The binder covers a patch of the putative HNH nuclease YajD where a helix rich in arginine and lysine runs into loops bearing a tyrosine and aliphatic side chains. All structures and binding outcomes here are computed predictions, and none comes from an assay.

Target sequence: MSFFIGVIRVALYNQCAKTMCRELVEKPHKYCEKHRKDTTEREYNKNRYKYSKEYLAFYNSAIWRKKRNKIKRRDNYQCQRCKCNGIITVGTVVDHIIPTKVNWDKRLDDDNLQLLCQSCHNVKTREDEKKYKI

Starting binder, a 74-residue minibinder: MKKELYEIAEQYIEEAGKEPDEDEADEILDDLIDKLEPYMSPSEYEKFMMKIIEYRQENPDKFFSGVYSLLEVL

This is the structural model for those sequences.
Amino acid sequence: MSFFIGVIRVALYNQCAKTMCRELVEKPHKYCEKHRKDTTEREYNKNRYKYSKEYLAFYNSAIWRKKRNKIKRRDNYQCQRCKCNGIITVGTVVDHIIPTKVNWDKRLDDDNLQLLCQSCHNVKTREDEKKYKI
Amino acid sequence: MKKELYEIAEQYIEEAGKEPDEDEADEILDDLIDKLEPYMSPSEYEKFMMKIIEYRQENPDKFFSGVYSLLEVL
Repeated sequence: MSFFIGVIRVALYNQCAKTMCRELVEKPHKYCEKHRKDTTEREYNKNRYKYSKEYLAFYNSAIWRKKRNKIKRRDNYQCQRCKCNGIITVGTVVDHIIPTKVNWDKRLDDDNLQLLCQSCHNVKTREDEKKYKI
Repeated sequence: MKKELYEIAEQYIEEAGKEPDEDEADEILDDLIDKLEPYMSPSEYEKFMMKIIEYRQENPDKFFSGVYSLLEVL
């Protein structure tokens, strides 16, 4: 997929990866300036031993991108946890209900995917760490 | 920048409109949202997506058939 469609070259942004932060940062940065120093060591420790080339390749794959967009559309672009509480919130992360680290075979199952806002995703991630001891 | 985003959106909407398979047309429009996101601040993206959410709630049998909802946001 070419980023040159329409002959436009613009900087691409990431959302700051800090819990509850909505700041955008220019790639390749993962954190905004405020959070870059405070969270780099934490991210390193979480990811060093749990990720493999296979996991990174999956999240960068076209098949994941297409599935992610399908789930966003299915969930009407809303955070599903906020929706259950009667609150309309834009969803931004497609979450694996059973994490890929726990059950890789379910990584593309529609029933194992839900759209969450960053805040609910961060909460769910902490719940998963306790539940599955990961 | 707004004019350029409008032109990109028009191209995707026209391409999706030529696609007879609804699932393929939906994928073209999904690609549009994915490509527009980096050009928006977080507040602009939230406003854009809220209009999409509201449109789909009011028009549950339509997906992006409402070209006006996308063009109004842009």

The binder's second helix sets aspartates against the target's Arg65, Arg68 and Arg73, while its third lies across the target's Asn76, Tyr77, Gln78, Ile88 and Val90. Each candidate is built on, and compared with, the best design so far.

The first candidate, D26M, D30N and F63D, shows a large predicted loss in affinity. The binder's Asp26 and Asp30 form salt bridges with the target's Arg73, and Phe63, in the fourth helix, rests against Arg73 and Tyr77. The candidate has no reliable placement, perhaps because it disturbs all three contacts with that arginine together.

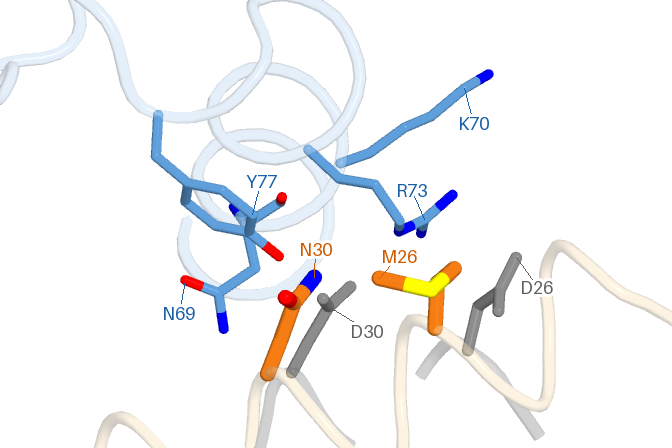
D30N and D26M, overlaid on the earlier pose near the target's Asn69, Arg73 and Tyr77, with old side chains gray, new ones orange and target residues blue. Throughout, dashed lines are the polar contacts of just the one model drawn; the description keeps to bonds found in a majority of the models.

The predicted binding outcome for E46Q, R56Y and F64Y is a large loss. The binder's Glu46 only grazes the target and Phe64 makes no lasting contact, but Arg56 hydrogen-bonds to the target's Asn76 and the backbone of Arg73. No dependable pose emerges. Tyrosine lacks arginine's spread of hydrogen-bond donors, making R56Y the likeliest cause.

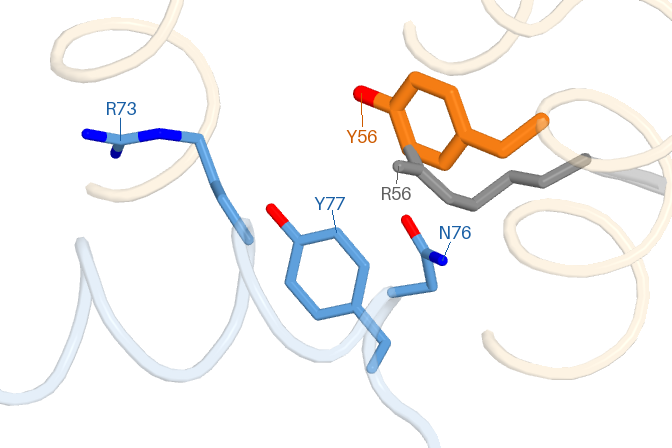
R56Y beside the target's Arg73, Asn76 and Tyr77.

The expected effect of I53A, R56M and F63Y on binding is strongly negative. Alanine shortens the binder's Ile53, which lies against the target's Tyr77, Gln78 and Ile88, and methionine cannot donate the hydrogen bonds of Arg56. Either could explain the uncertain placement, and the hydroxyl added at 63 cannot be judged separately.

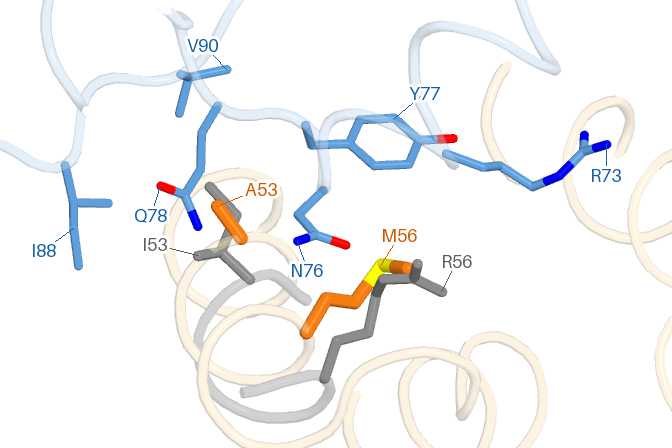
I53A and R56M near the target's Asn76, Tyr77, Gln78 and Ile88.

With D30E, I33F and I52R, predicted target engagement is greatly reduced. The binder's Ile33 and Ile52 originally press against the target's Tyr77. Glu30 and Arg52 now hydrogen-bond to that tyrosine, Phe33 loses steady contact, and the binder shifts. Salt bridges appear elsewhere, but Arg56 loses its bond to the target's Arg73 backbone, so new polar contacts seem a poor exchange for the original fit.

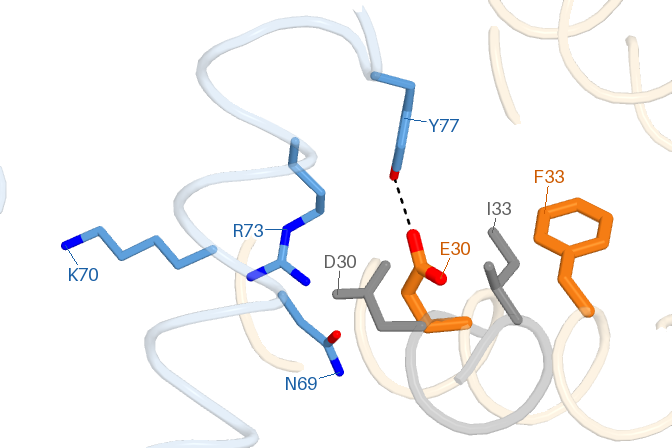
D30E and I33F near the target's Asn69, Arg73 and Tyr77.

D26N with F63W gives a better predicted binder, and both replacements are carried forward. Asn26 still lies against the target's Arg73, without the salt bridge, while Trp63 only brushes Tyr77 where phenylalanine touched both residues. These contacts do not explain the gain, but position 26 apparently needs no charge.

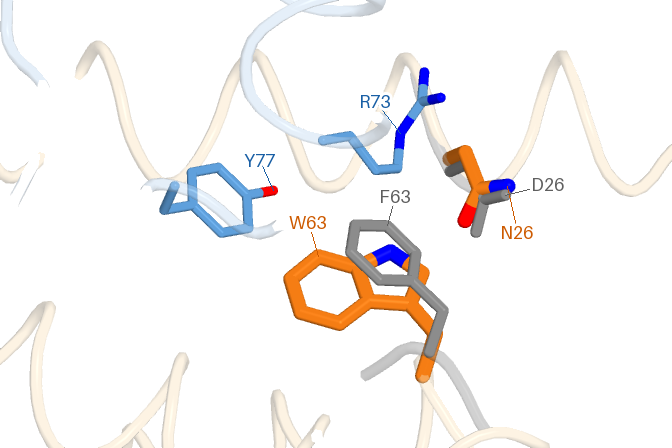
D26N and F63W beside the target's Arg73 and Tyr77.

The candidate with E46A and M49E, modelled against the target, loses much affinity and has no convincing pose. The binder's Glu46 is peripheral, whereas Met49 contacts the target's Tyr77 and Val90. Burying a carboxylate there would probably cost more in lost hydration than those neighbours could repay.

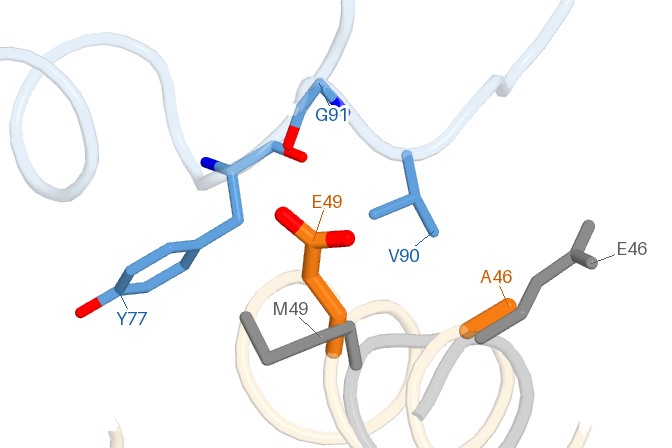
M49E and E46A, overlaid on the earlier pose near the target's Tyr77 and Val90.

For Y45M, E46W and I52V, the computed outcome is a large loss. The binder's position 45 gives up a glancing contact with the target's Val90, Trp46 settles against that valine, and the smaller Val52 still meets Tyr77. Hydrogen bonds even appear elsewhere, so the contacts leave this loss unexplained.

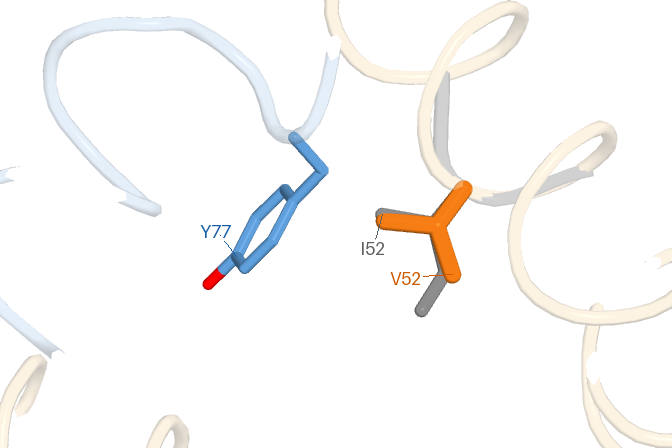
I52V beside the target's Tyr77, with the old binder overlaid on the new pose.

The predicted effect of I33E and M49R is strongly negative, and the binder finds no settled position. Both replacements put charges where nonpolar side chains cover the target's Tyr77. Together with the glutamate tried at 49, this suggests that the site dislikes charge of either sign.

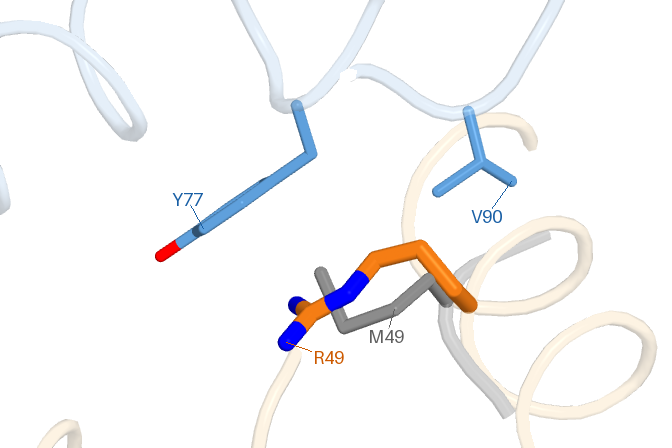
M49R beside the target's Tyr77 and Val90.

Under D30F and M49Y, modelled engagement falls sharply, leaving no trustworthy pose. Phenylalanine cannot reproduce Asp30's salt bridge to the target's Arg73, and a rigid tyrosine may not fit where flexible methionine meets the target's Tyr77 and Val90.

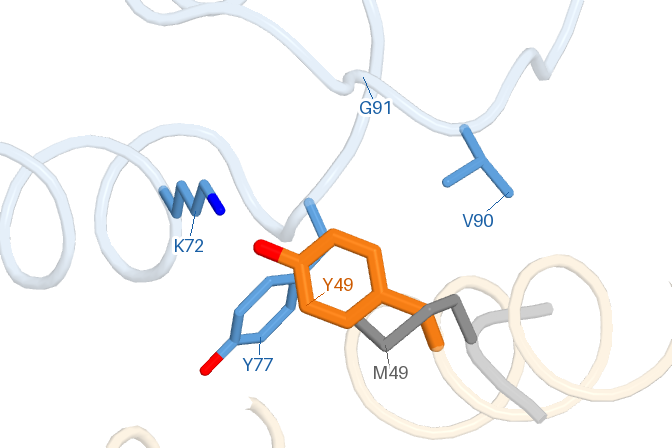
M49Y, overlaid on the earlier pose near the target's Lys72, Tyr77 and Val90.

E27M with D30N makes a much worse predicted binder, again without a clear placement. The binder's Glu27 only skims the target's Lys66 and Arg73, while Asp30 is salt-bridged to Arg73. Asparagine keeps aspartate's shape, so lost charge is a plausible cause, although both replacements remove an acid.

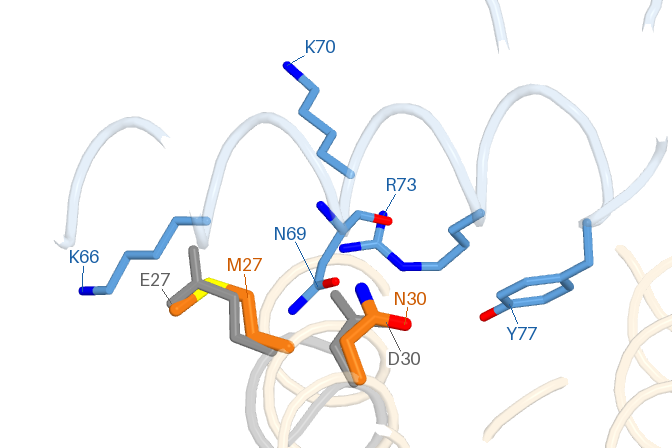
D30N and E27M, overlaid on the earlier pose near the target's Lys66, Asn69 and Arg73.

The candidate with D30Y and Q57R loses predicted affinity. Tyr30 leans on the target's Arg73 and Tyr77 without a salt bridge, and position 57 remains marginal. The binder shifts: its Glu27 takes up Arg73, and its Asp34 trades the target's Arg68 for Lys72. Since glutamate at 30 also accompanies a shift, the short aspartate may help hold the helix in register.

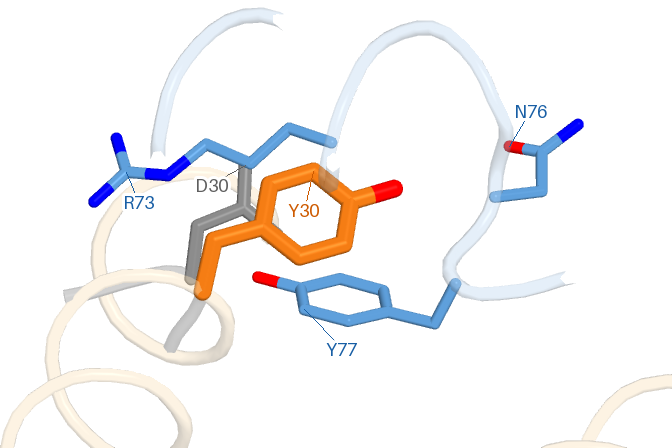
D30Y near the target's Arg73, Asn76 and Tyr77, with the old binder overlaid on the new pose.

The expected outcome for P38A, M50Y and Q57M is a gain, and all three are carried forward. Tyr50 keeps methionine's contacts with the target's Ile88 and Val90 and adds Thr89, while Met57 rests on Ile88, which glutamine only grazed. Fuller coverage of this largely nonpolar loop is a likely reason. Ala38 stays off the interface, though replacing proline could steady the second helix.

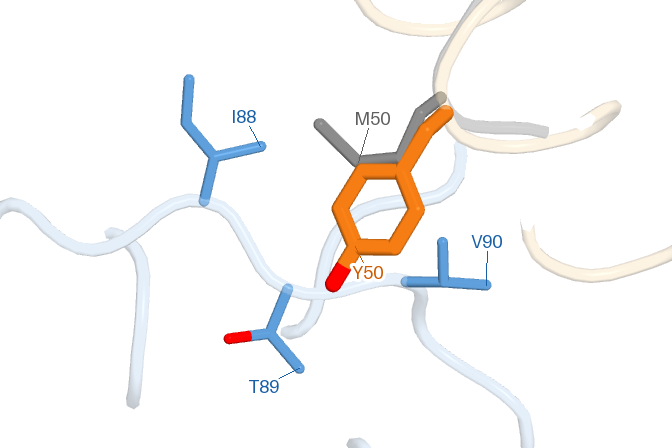
M50Y beside the target's Ile88, Thr89 and Val90.

The computed effect of E44D and R56K on binding is negative. The binder's position 44 makes no lasting contact either way. Lys56 keeps the positive charge and touches the target's Tyr77, but loses the hydrogen bonds to Asn76 and the Arg73 backbone, despite a new salt bridge elsewhere. Arginine's branched guanidinium group seems to offer more than charge.

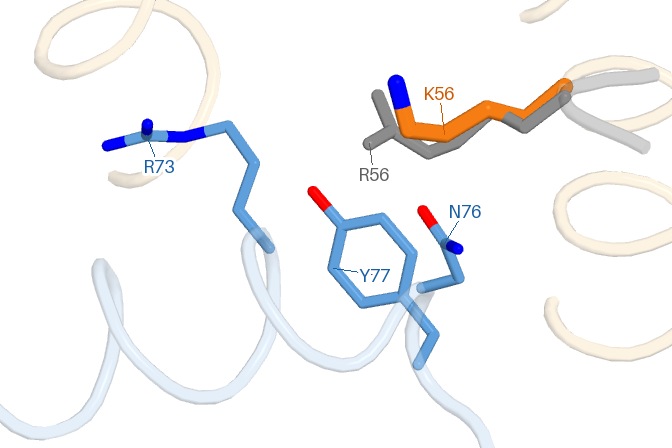
R56K beside the target's Arg73, Asn76 and Tyr77.

With N26Y, I33V and D34G, predicted engagement drops steeply. Tyr26 maintains contact with the target's Arg73, but the shorter Val33 hardly reaches Tyr77, and Gly34 forfeits the salt bridge to Arg68. Glycine may also loosen the binder's second helix.

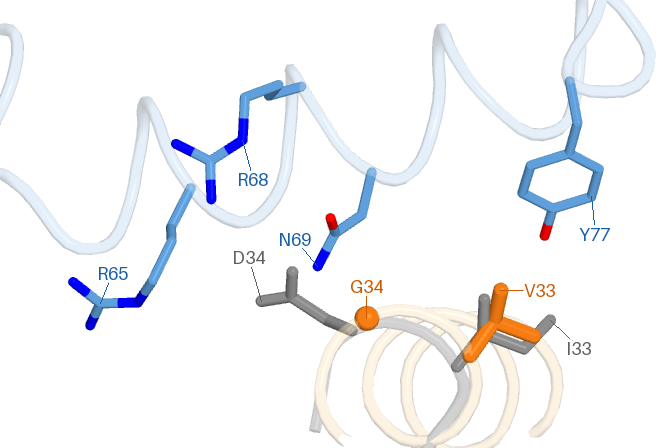
D34G and I33V near the target's Arg65, Arg68, Asn69 and Tyr77.

R56Y with W63F yields a far worse predicted binder. Phe63 lies against the target's Arg73, as tryptophan does in the best design so far. Tyr56 touches Tyr77 but, like lysine, loses arginine's hydrogen bonds. That is the clearer structural change, though undoing the earlier F63W may contribute.

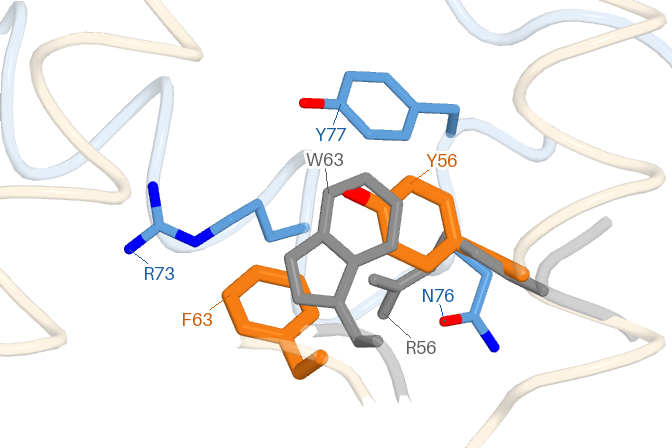
R56Y and W63F beside the target's Arg73, Asn76 and Tyr77.

The candidate with E15A and D34E shows essentially no change in predicted affinity, and neither replacement is kept. Position 15, in the binder's first helix, makes no steady contact. The longer Glu34 retains the salt bridge to the target's Arg68 and also reaches Arg65 and Asn69. Such extra polar contacts may merely replace interactions with water.

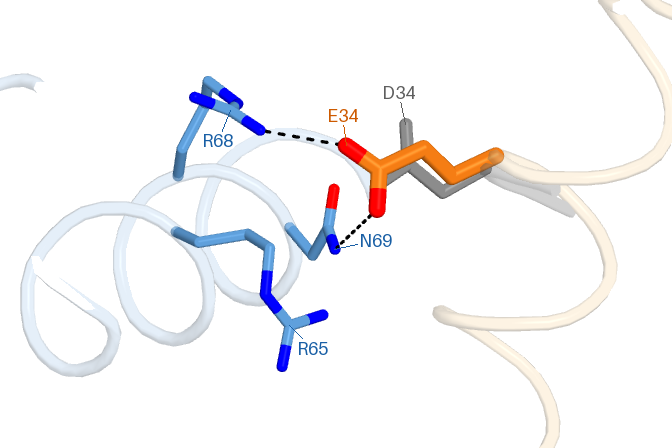
D34E beside the target's Arg65, Arg68 and Asn69.

For M49L and I52T, the modelled outcome is a loss. Leu49 still meets the target's Tyr77 and Val90, Thr52 still meets Tyr77, and the binder's Tyr50 gains a hydrogen bond to the Val90 backbone. No lost contact accounts for the result, though branched leucine and smaller, polar threonine may fit less snugly.

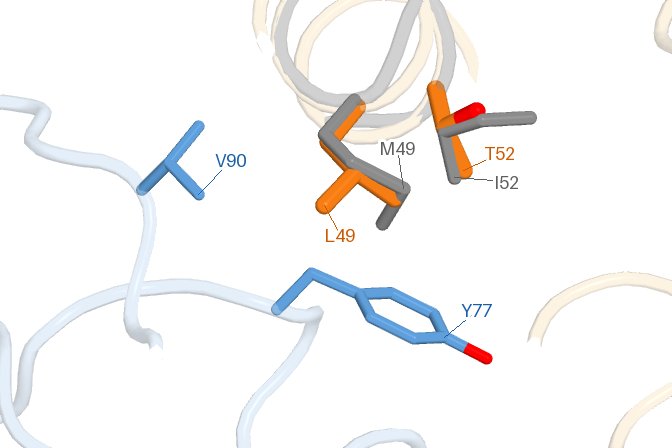
M49L and I52T beside the target's Tyr77 and Val90.

The best design overall carries D26N, P38A, M50Y, Q57M and F63W. It is predicted to bind far better than the start, with a confidently modelled interface.

Final binder: MKKELYEIAEQYIEEAGKEPDEDEANEILDDLIDKLEAYMSPSEYEKFMYKIIEYRMENPDKWFSGVYSLLEVL

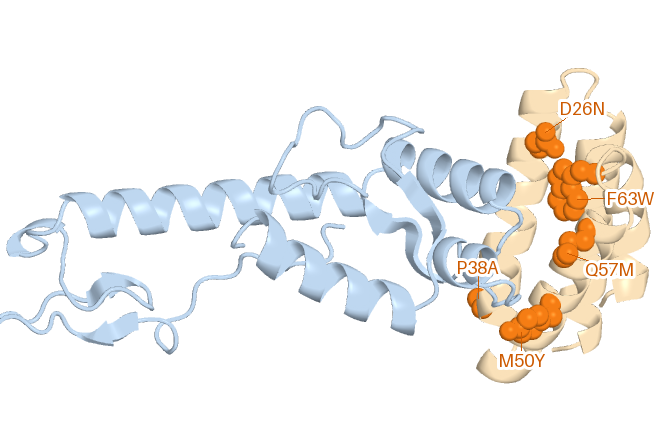
The whole final complex, with the target pale blue, the binder pale orange and side chains that differ from the start as orange spheres.

Every candidate combines replacements, so preferences at single positions remain inferences. The predictions favor a binder that surrounds the target's Tyr77 with nonpolar side chains, namely Ile33, Met49, Ile52 and Ile53, and hydrogen-bonds to the target's Asn76 and Arg73 backbone through Arg56. Facing the target's basic helix, they favor aspartate at 30 for Arg73 and either acid at 34 for Arg68, with the untested Asp31 pairing with Arg65. The binder's Asn26 and Trp63 flank Arg73, while its Tyr50 and Met57 cover the loop around Ile88.

The predictions disfavor replacing Asp30 or Arg56, even with close relatives, removing the acid at 34, and putting charged, smaller or aromatic side chains at the nonpolar positions around the target's Tyr77. Added salt bridges and hydrogen bonds do not by themselves bring a predicted gain.